Q: The target is TsaE, a tRNA threonylcarbamoyladenosine biosynthesis protein from Rhodospirillales, and the design is a 71-residue minibinder.

Target sequence: MRRMMTFAAVLKSLEDTRAMGACLARCLPSGAVCLLRGDLAAGKTTLVKAVCAQYAIAPQAVTSPTYTIANWYEGDVVVCHVDFYRLESPDDLYNLDDGDWLNPDGPTFIEWPDVALNFLKGVDTLEISLGNVDGDTAARRVTVSARGESYGALFSALGALAEVRGLTVLAPGSDKGAHAPC

Starting design: MFLFFILERVKEILRKPGKGTTIRLAINAAGISKEDIEDFFEKIRKKVKEKGFDAELRKKSENRYLIKIIF

Backbone model:
């Protein structure tokens, strides 16, 4: 069983989110499949904008693909952006061509990914969960996890980012109850 | 209708398009007639052409279309 790599921190501001986006843009392997989790307004599309900005993709071109199956942004790197919010079952995925929503030459970001998990079985995915921080509307809790050594450089870069920006690094899974601070 | 929301998002992108950005929108048109898809694309094409850019429609399969917008 391959080792799970994890990183968890508090992003204190939009600037921290942009800096994390830059780490992702620099360190994601070709064909990475990134699963984005979190409630509405948790910052999922904002993180995609931050990655795309590093590839000369205009921020206003990046919009939630809730009404399409996939948006493809062609900058210095091609990014596929997917939102499965409107899919009702895994059967809806089998009516799609993989070429419509998976990018072998750059990253694919999937919002609301649960319907696709069985389809992605055997794919080394990067999971990114964003959540709010009670009492701080600018801050976001972020958790990143992946299996596969191709993500090792990303996790090293995230650790360095946390040190450089003074992020509060969290122990993954340490908050198992109601005792966690906000 | 979801086509209306796609059109509104294209209009927003067209206000300040990024130089050298090409966008491809993958669309599931299940339950939408060929004529309605073509009318929808013509609305997009008109807006894109008004800004001096280009758009293409490609049918991928029975219910799947790609709209490519070239800035």
């Amino acid at each position: 069983m391959r080792r799970m790599m994890t990183f968890a921190a508090v992003l204190k501001s939009l600037e921290d989110t942009r800096a994390m986006g830059a780490c992702l843009a620099r360190c994601l392997p070709s064909g990475a499949v990134c699963l984005l989790r979190g409630d509405l307004a948790a910052g999922k599309t904002t993180l995609v904008k931050a990655v795309c900005a590093q590839y000369a993709i205009a921020p206003q071109a990046v919009t939630s693909p809730t009404y399409t199956i996939a948006n493809w942004y062609e900058g210095d790197v091609v990014v596929c952006h997917v939102d499965f919010y409107r899919l009702e079952s895994p059967d809806d995925l089998y009516n799609l061509d993989d070429g419509d929503w998976l990018n072998p030459d750059g990253p694919t970001f999937i919002e609301w990914p649960d319907v696709a998990l069985n389809f992605l079985k055997g794919v080394d995915t990067l999971e990114i969960s964003l959540g709010n921080v009670d009492g701080d509307t600018a801050a976001r809790r972020v958790t990143v996890s992946a299996r596969g050594e191709s993500y090792g450089a990303l996790f090293s870069a995230l650790g360095a980012l946390a040190e450089v920006r003074g992020l509060t690094v969290l122990a993954p899974g340490s908050d198992k109850g109601a005792h966690a601070p906000c | 209708m979801f086509l209306f929301f796609i059109l509104e998002r294209v209009k927003e992108i067209l206000r300040k398009p990024g130089k050298g950005t090409t966008i491809r929108l993958a669309i599931n048109a299940a339950g939408i007639s060929k004529e309605d898809i073509e009318d929808f694309f013509e609305k997009i094409r008109k807006k894109v052409k008004e800004k001096g850019f280009d758009a293409e429609l490609r049918k991928k399969s029975e219910n799947r279309y790609l709209i490519k917008i070239i800035f």

How does the design sit?

A: Every structure and binding effect here is computed, not measured. The binder's first strand pairs with a target strand, its T22, R24 and A26 making backbone hydrogen bonds along target I69 to E74. Its first helix rests against target Y67, T68 and A61, while binder K60 and R64 form salt bridges with target D100. This design is the initial baseline.

Q: Binder R64, on the third strand, also lies against target L96 and D97. What does R64H do?

A: The swap is predicted to destabilize the complex, and the mutant cannot be placed reliably. Histidine is shorter and mostly uncharged, so it is probably a poor partner for target D100.

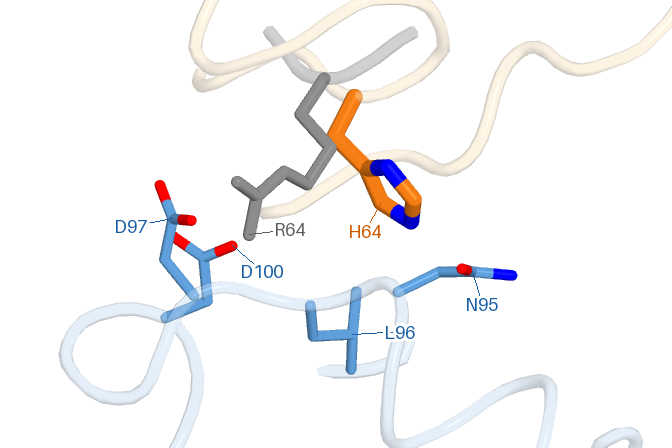
R64H near target N95, L96, D97 and D100, with the old side chain gray, the new one orange and target residues blue. Throughout, dashed lines are the polar contacts of just the one model drawn; the text follows the consensus of the predictions, so the two can differ.

Q: Binder T22 touches target E74 and pairs with its backbone. How about T22I?

A: This mutant is a poorer predicted binder, with an uncertain position on the target. Isoleucine suits strands, but threonine's hydroxyl may be the better neighbor for a charged glutamate.

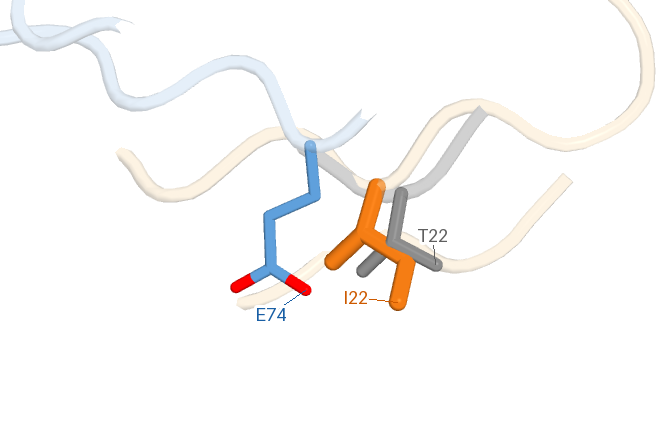
T22I beside target E74.

Q: Binder F5 and I6 touch target Y67, I6 also meets T68, and binder R24 lies against target W72 and forms a salt bridge with E74. What about F5Y, I6V and R24E together?

A: A weaker binder is expected, and no dependable arrangement emerges. R24E could repel target E74, though its effect cannot be separated from the others.

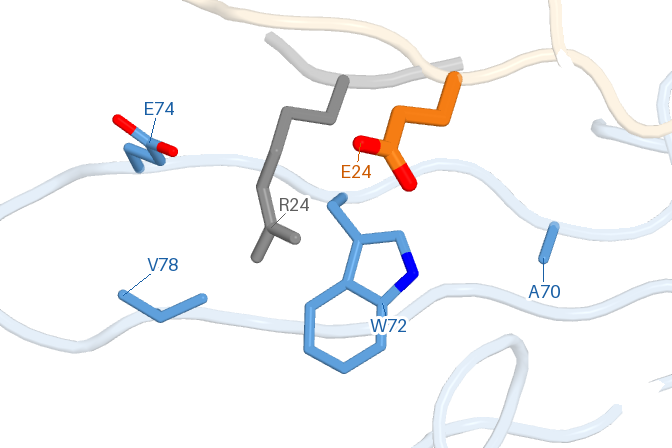
R24E with target W72, E74 and V78.

Q: Binder I13 contacts target A61, binder T21 grazes target A56 to A58, A61 and E74, and binder I27 brushes target T68. What happens with I13L, T21S and I27L?

A: Together they are predicted to destabilize the complex, leaving its geometry unclear. All are conservative swaps, and the contacts don't explain the loss.

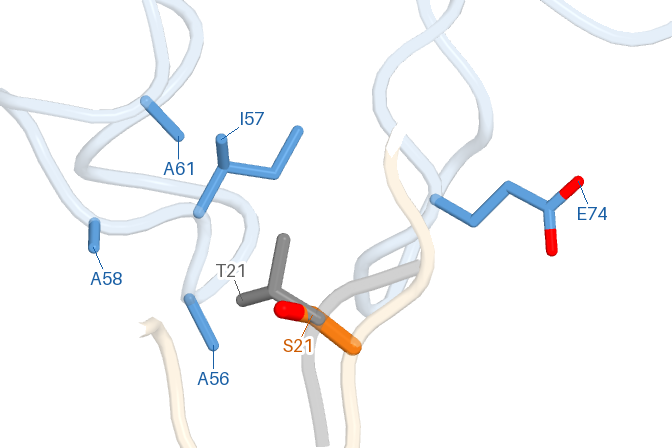
T21S, overlaid on the earlier design's pose, near target A56, I57, A58, A61 and E74.

Q: Binder F5, I23 and L25 meet target Y67, A61 and N71, respectively. And F5H, I23D and L25I?

A: The result is a poorer predicted binder with no settled placement. I23D may put a charge where a nonpolar side chain fits better, but any of the swaps could contribute.

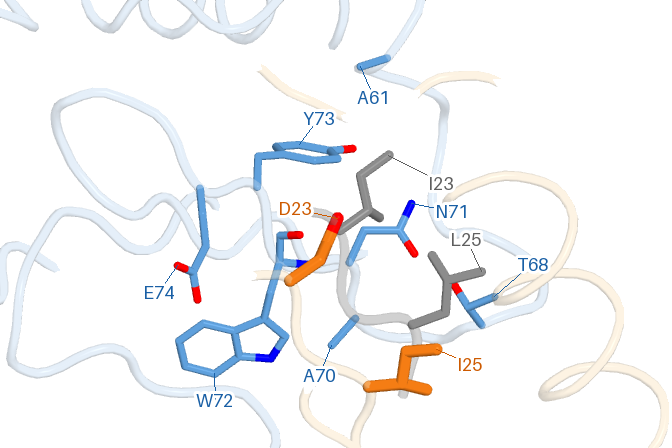
I23D and L25I near target A61, N71 and Y73.

Q: Binder N28 sits against target I69. What does N28R bring?

A: The mutant is expected to be a weaker binder, and where it sits is uncertain. A long, charged side chain may be awkward beside that nonpolar isoleucine.

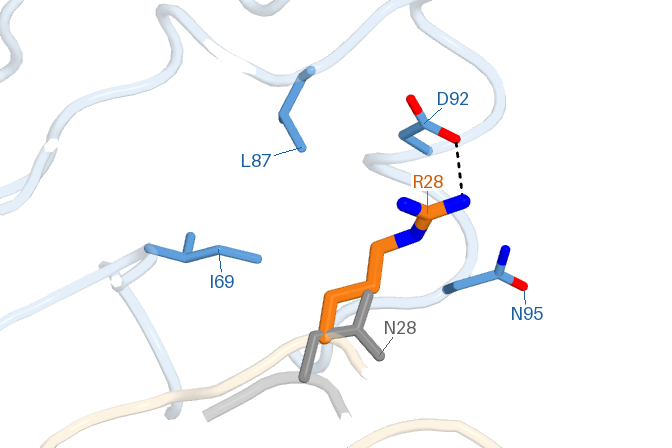
N28R with target I69, L87, D92 and N95.

Q: Binder R9, on the first helix, only skims target T63, S64 and Y67. How does R9F fare?

A: It is about an equally good predicted binder, so the baseline stays. The new ring rests on target T63, and binder A26 gains contact with target I69, apparently to little benefit.

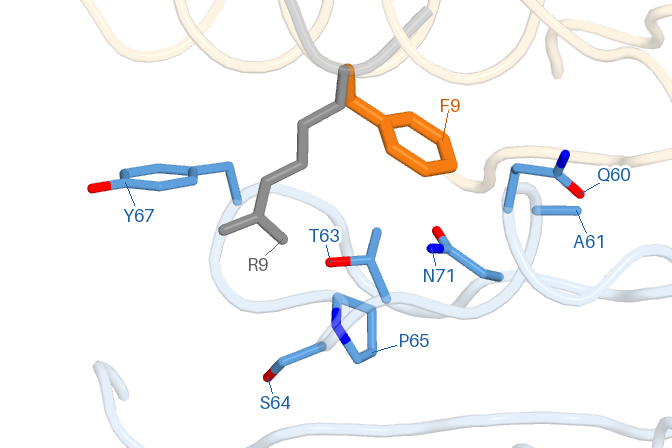
R9F near target T63, S64 and Y67.

Q: And R9Q, replacing the same lightly touching arginine?

A: That swap is predicted to stabilize the complex greatly, and the mutant becomes the baseline. Q9 merely brushes target T63 and S64, so the contacts don't explain the gain. Since phenylalanine also removed the charge, a smaller, neutral polar side chain may be what suits this loop.

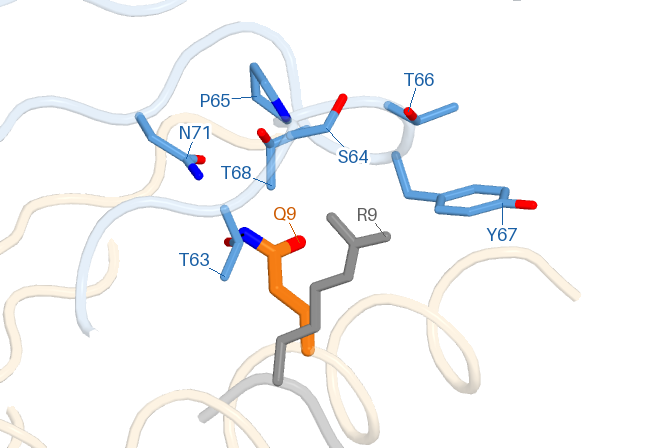
R9Q near target T63, S64 and Y67.

Q: Binder T22 and R24 engage target E74, R24 also meets W72, and binder I27 grazes target T68 and I69. What of T22Y, R24L and I27L?

A: Expect a much weaker binder, with no trustworthy placement. Leucine cannot form the salt bridge to target E74, a plausible cause, although the other swaps may share the blame.

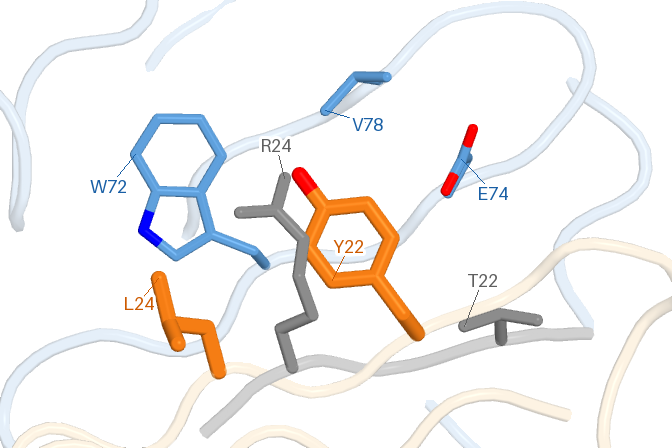
R24L and T22Y with target W72, E74 and V78.

Q: Binder F5 and I6 still lie against target Y67, and binder R24 against target W72 and E74. How do F5W, I6V and R24M do?

A: They make a far poorer predicted binder whose pose is unresolved. Methionine offers length without arginine's charge, which may matter, but the helix swaps cloud the picture.

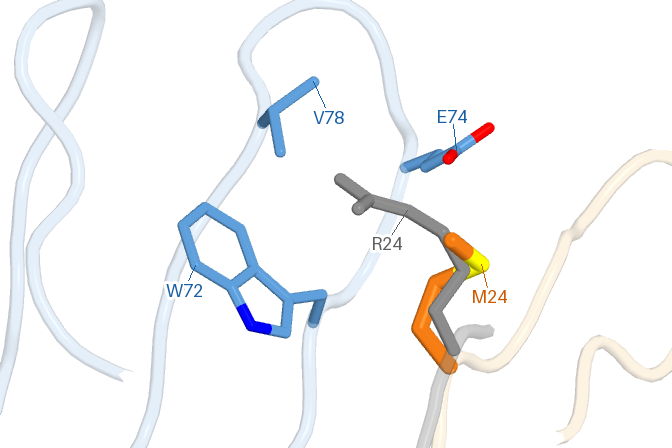
R24M, overlaid on the earlier design's pose, with target W72, E74 and V78.

Q: In this baseline, binder K16 touches target Q60, binder I23 touches target Y73, and binder I27 skims target T68 and I69. What about K16R, I23V and I27V?

A: The combination is predicted to destabilize the complex severely. R16 and V23 keep their partners, V27 grazes only target T68, and binder L25 gains contact there. However, binder I13 leaves target A61, and target I69 loses both its hydrogen bond with binder A26 and its contact with binder N28. The smaller valines may let the strand shift.

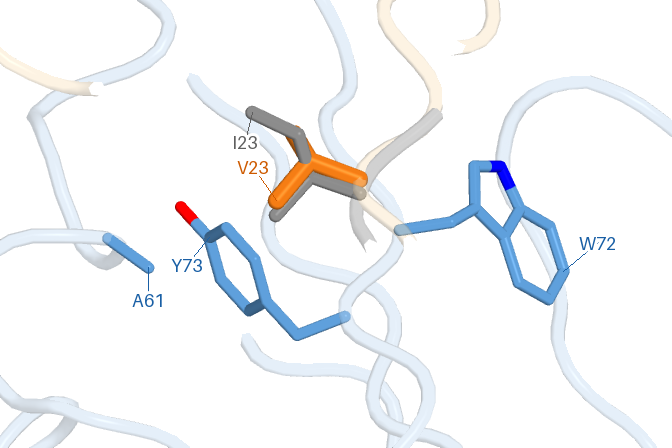
I23V with target A61, W72 and Y73.

Q: Binder R64 now hydrogen-bonds to the backbone of target N95, touches D97 and forms a salt bridge with D100. What does R64H do here?

A: The mutant is expected to be a weaker binder. H64 settles against target I69 and L96, and binder I23 regains target A61. These nonpolar contacts apparently cannot replace the lost hydrogen bond and salt bridge.

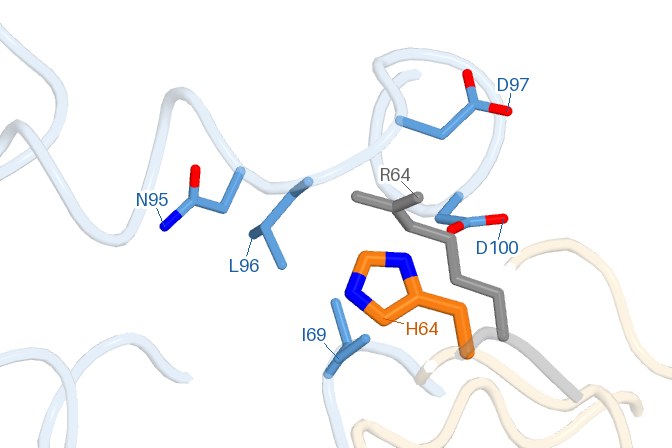
R64H among target I69, N95, L96, D97 and D100.

Q: Binder F5 rests on target Y67. What happens with F5E?

A: Predicted stability hardly changes, and the baseline stays. E5 still touches target Y67, suggesting that this position does not need an aromatic ring.

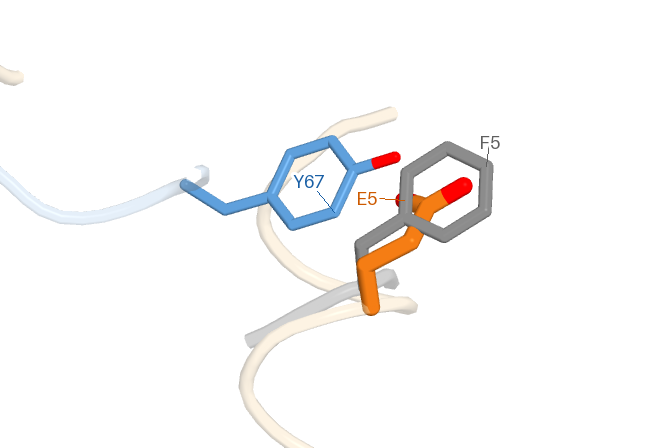
F5E beside target Y67.

Q: Its neighbor, binder I6, rests on target Y67 and T68. And I6E?

A: This is a far poorer predicted binder, and it cannot be positioned with confidence. Position 6 is probably more enclosed than position 5, making a charge costly in place of a hydrophobic side chain.

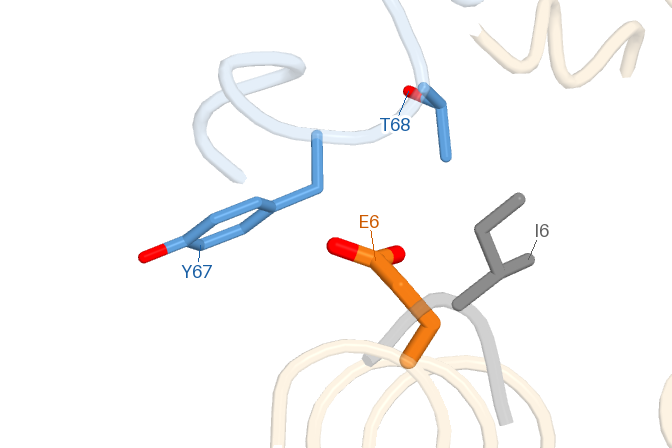
I6E beside target Y67 and T68.

Q: Binder R24 pairs with and lies against target W72, and reaches E74 with its charge. What about R24L alone?

A: The swap is predicted to destabilize the complex sharply, and the binding geometry becomes uncertain. Leucine can still make backbone hydrogen bonds, so the likely loss is the salt bridge and arginine's long contact with the tryptophan.

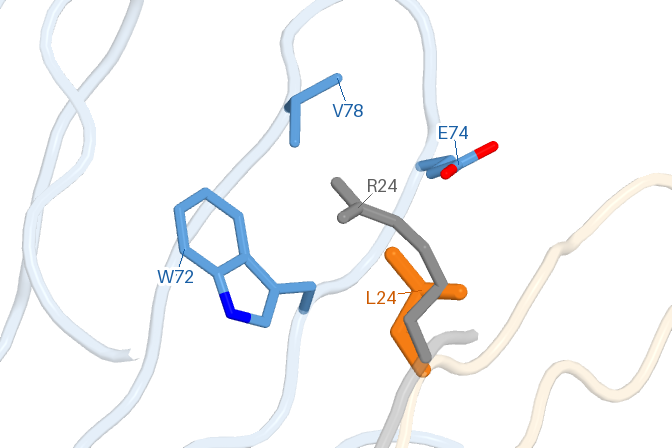
R24L, overlaid on the earlier design's pose, with target W72, E74 and V78.

Q: Binder F5 touches target Y67, binder A26 pairs with target I69 and A70, and binder R64 engages target N95, D97 and D100. How do F5M, A26R and R64D fare?

A: A much weaker binder is expected. M5 keeps target Y67, while R26 touches target A70 and L96 and forms a salt bridge with D100. But R26 and binder N28 lose their links to target I69, and D64 puts a negative charge near target D100. Repulsion and frayed strand pairing may both contribute.

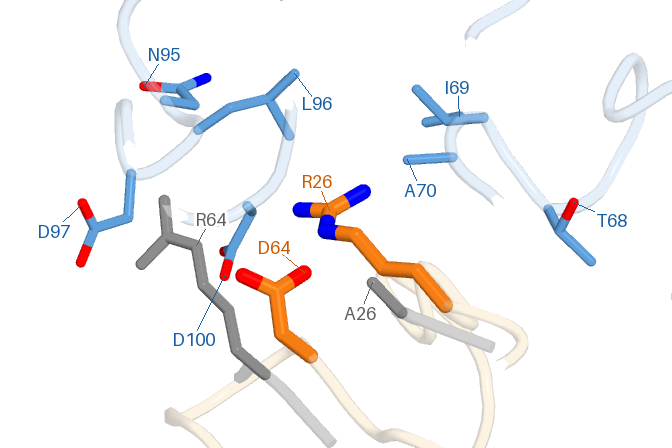
A26R and R64D near target I69, A70, L96 and D100.

Q: Binder F2 touches target Y67, binder G18 grazes target A58 from a loop, and binder A26 pairs with target I69 and A70. How do F2I, G18P and A26L fare?

A: This mutant is a far better predicted binder and becomes the baseline. I2 keeps target Y67, and P18 rests on target Q60 and A61. L26 preserves the backbone pairing and lies against target I69, A70 and D100. Binder I13 leaves target A61, and binder R64 loses its close packing with target D97. Proline may stiffen the loop and leucine may fill spare room, but neither is tested alone.

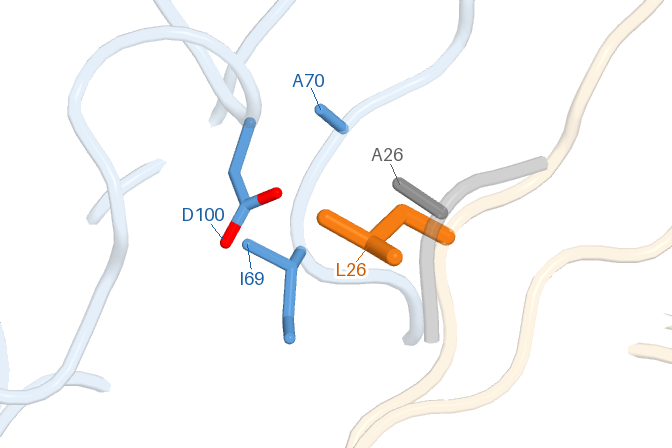
A26L with target I69, A70 and D100.

Q: Binder G20 skims target E74, binder I23 meets target A61, and binder N28 meets target I69. What about G20P, I23E and N28F?

A: They are predicted to destabilize the complex greatly, with no reliable pose. Proline could distort the strand's start, glutamate brings charge to a nonpolar contact, and phenylalanine may crowd target I69. Their shares are unknown.

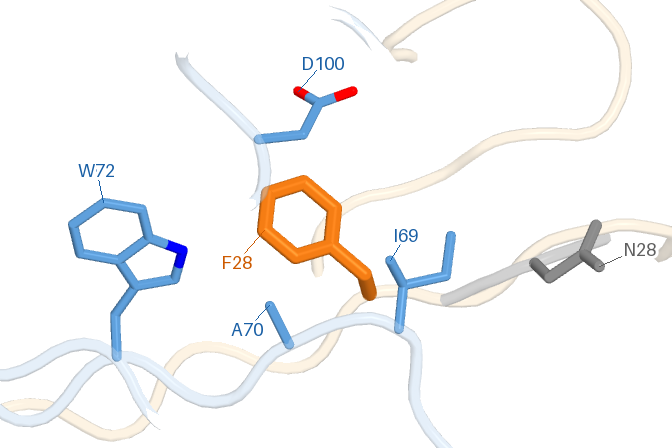
N28F, overlaid on the earlier design's pose, with target I69, A70, W72 and D100.

Q: Which design is best overall?

A: The baseline carrying F2I, R9Q, G18P and A26L. It is expected to be a much stronger binder than the starting design, and its interface is modelled confidently.

Final design: MILFFILEQVKEILRKPPKGTTIRLLINAAGISKEDIEDFFEKIRKKVKEKGFDAELRKKSENRYLIKIIF

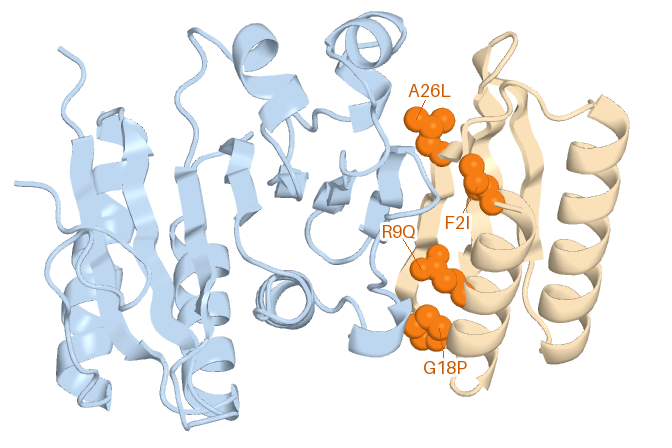
The whole final complex, with the target pale blue, the binder pale orange and side chains that differ from the start as orange spheres.

Q: What does this target want from a binder?

A: The predictions favor a strand paired along target I69 to E74 through binder positions 22, 24 and 26. On that strand, they prefer threonine at 22, arginine at 24 for target W72 and E74, and asparagine at 28 beside target I69. Binder position 64 favors arginine, which in the final model hydrogen-bonds to target N95 and forms salt bridges with D97 and D100.

On the binder's helix, position 6 favors a hydrophobic side chain against target Y67 and T68, while position 5 tolerates glutamate. Position 9 favors glutamine, which in the final model hydrogen-bonds to the backbone of target S64. Isoleucine at binder position 2, proline at 18 and leucine at 26 are favored as a group.

The predictions argue against replacing binder R24 or R64, putting a negative charge at 6, or using isoleucine at 22 or arginine at 28. Acidic side chains at 23 and swaps that loosen the pairing at target I69 also look unfavorable, though that evidence comes only from combined swaps.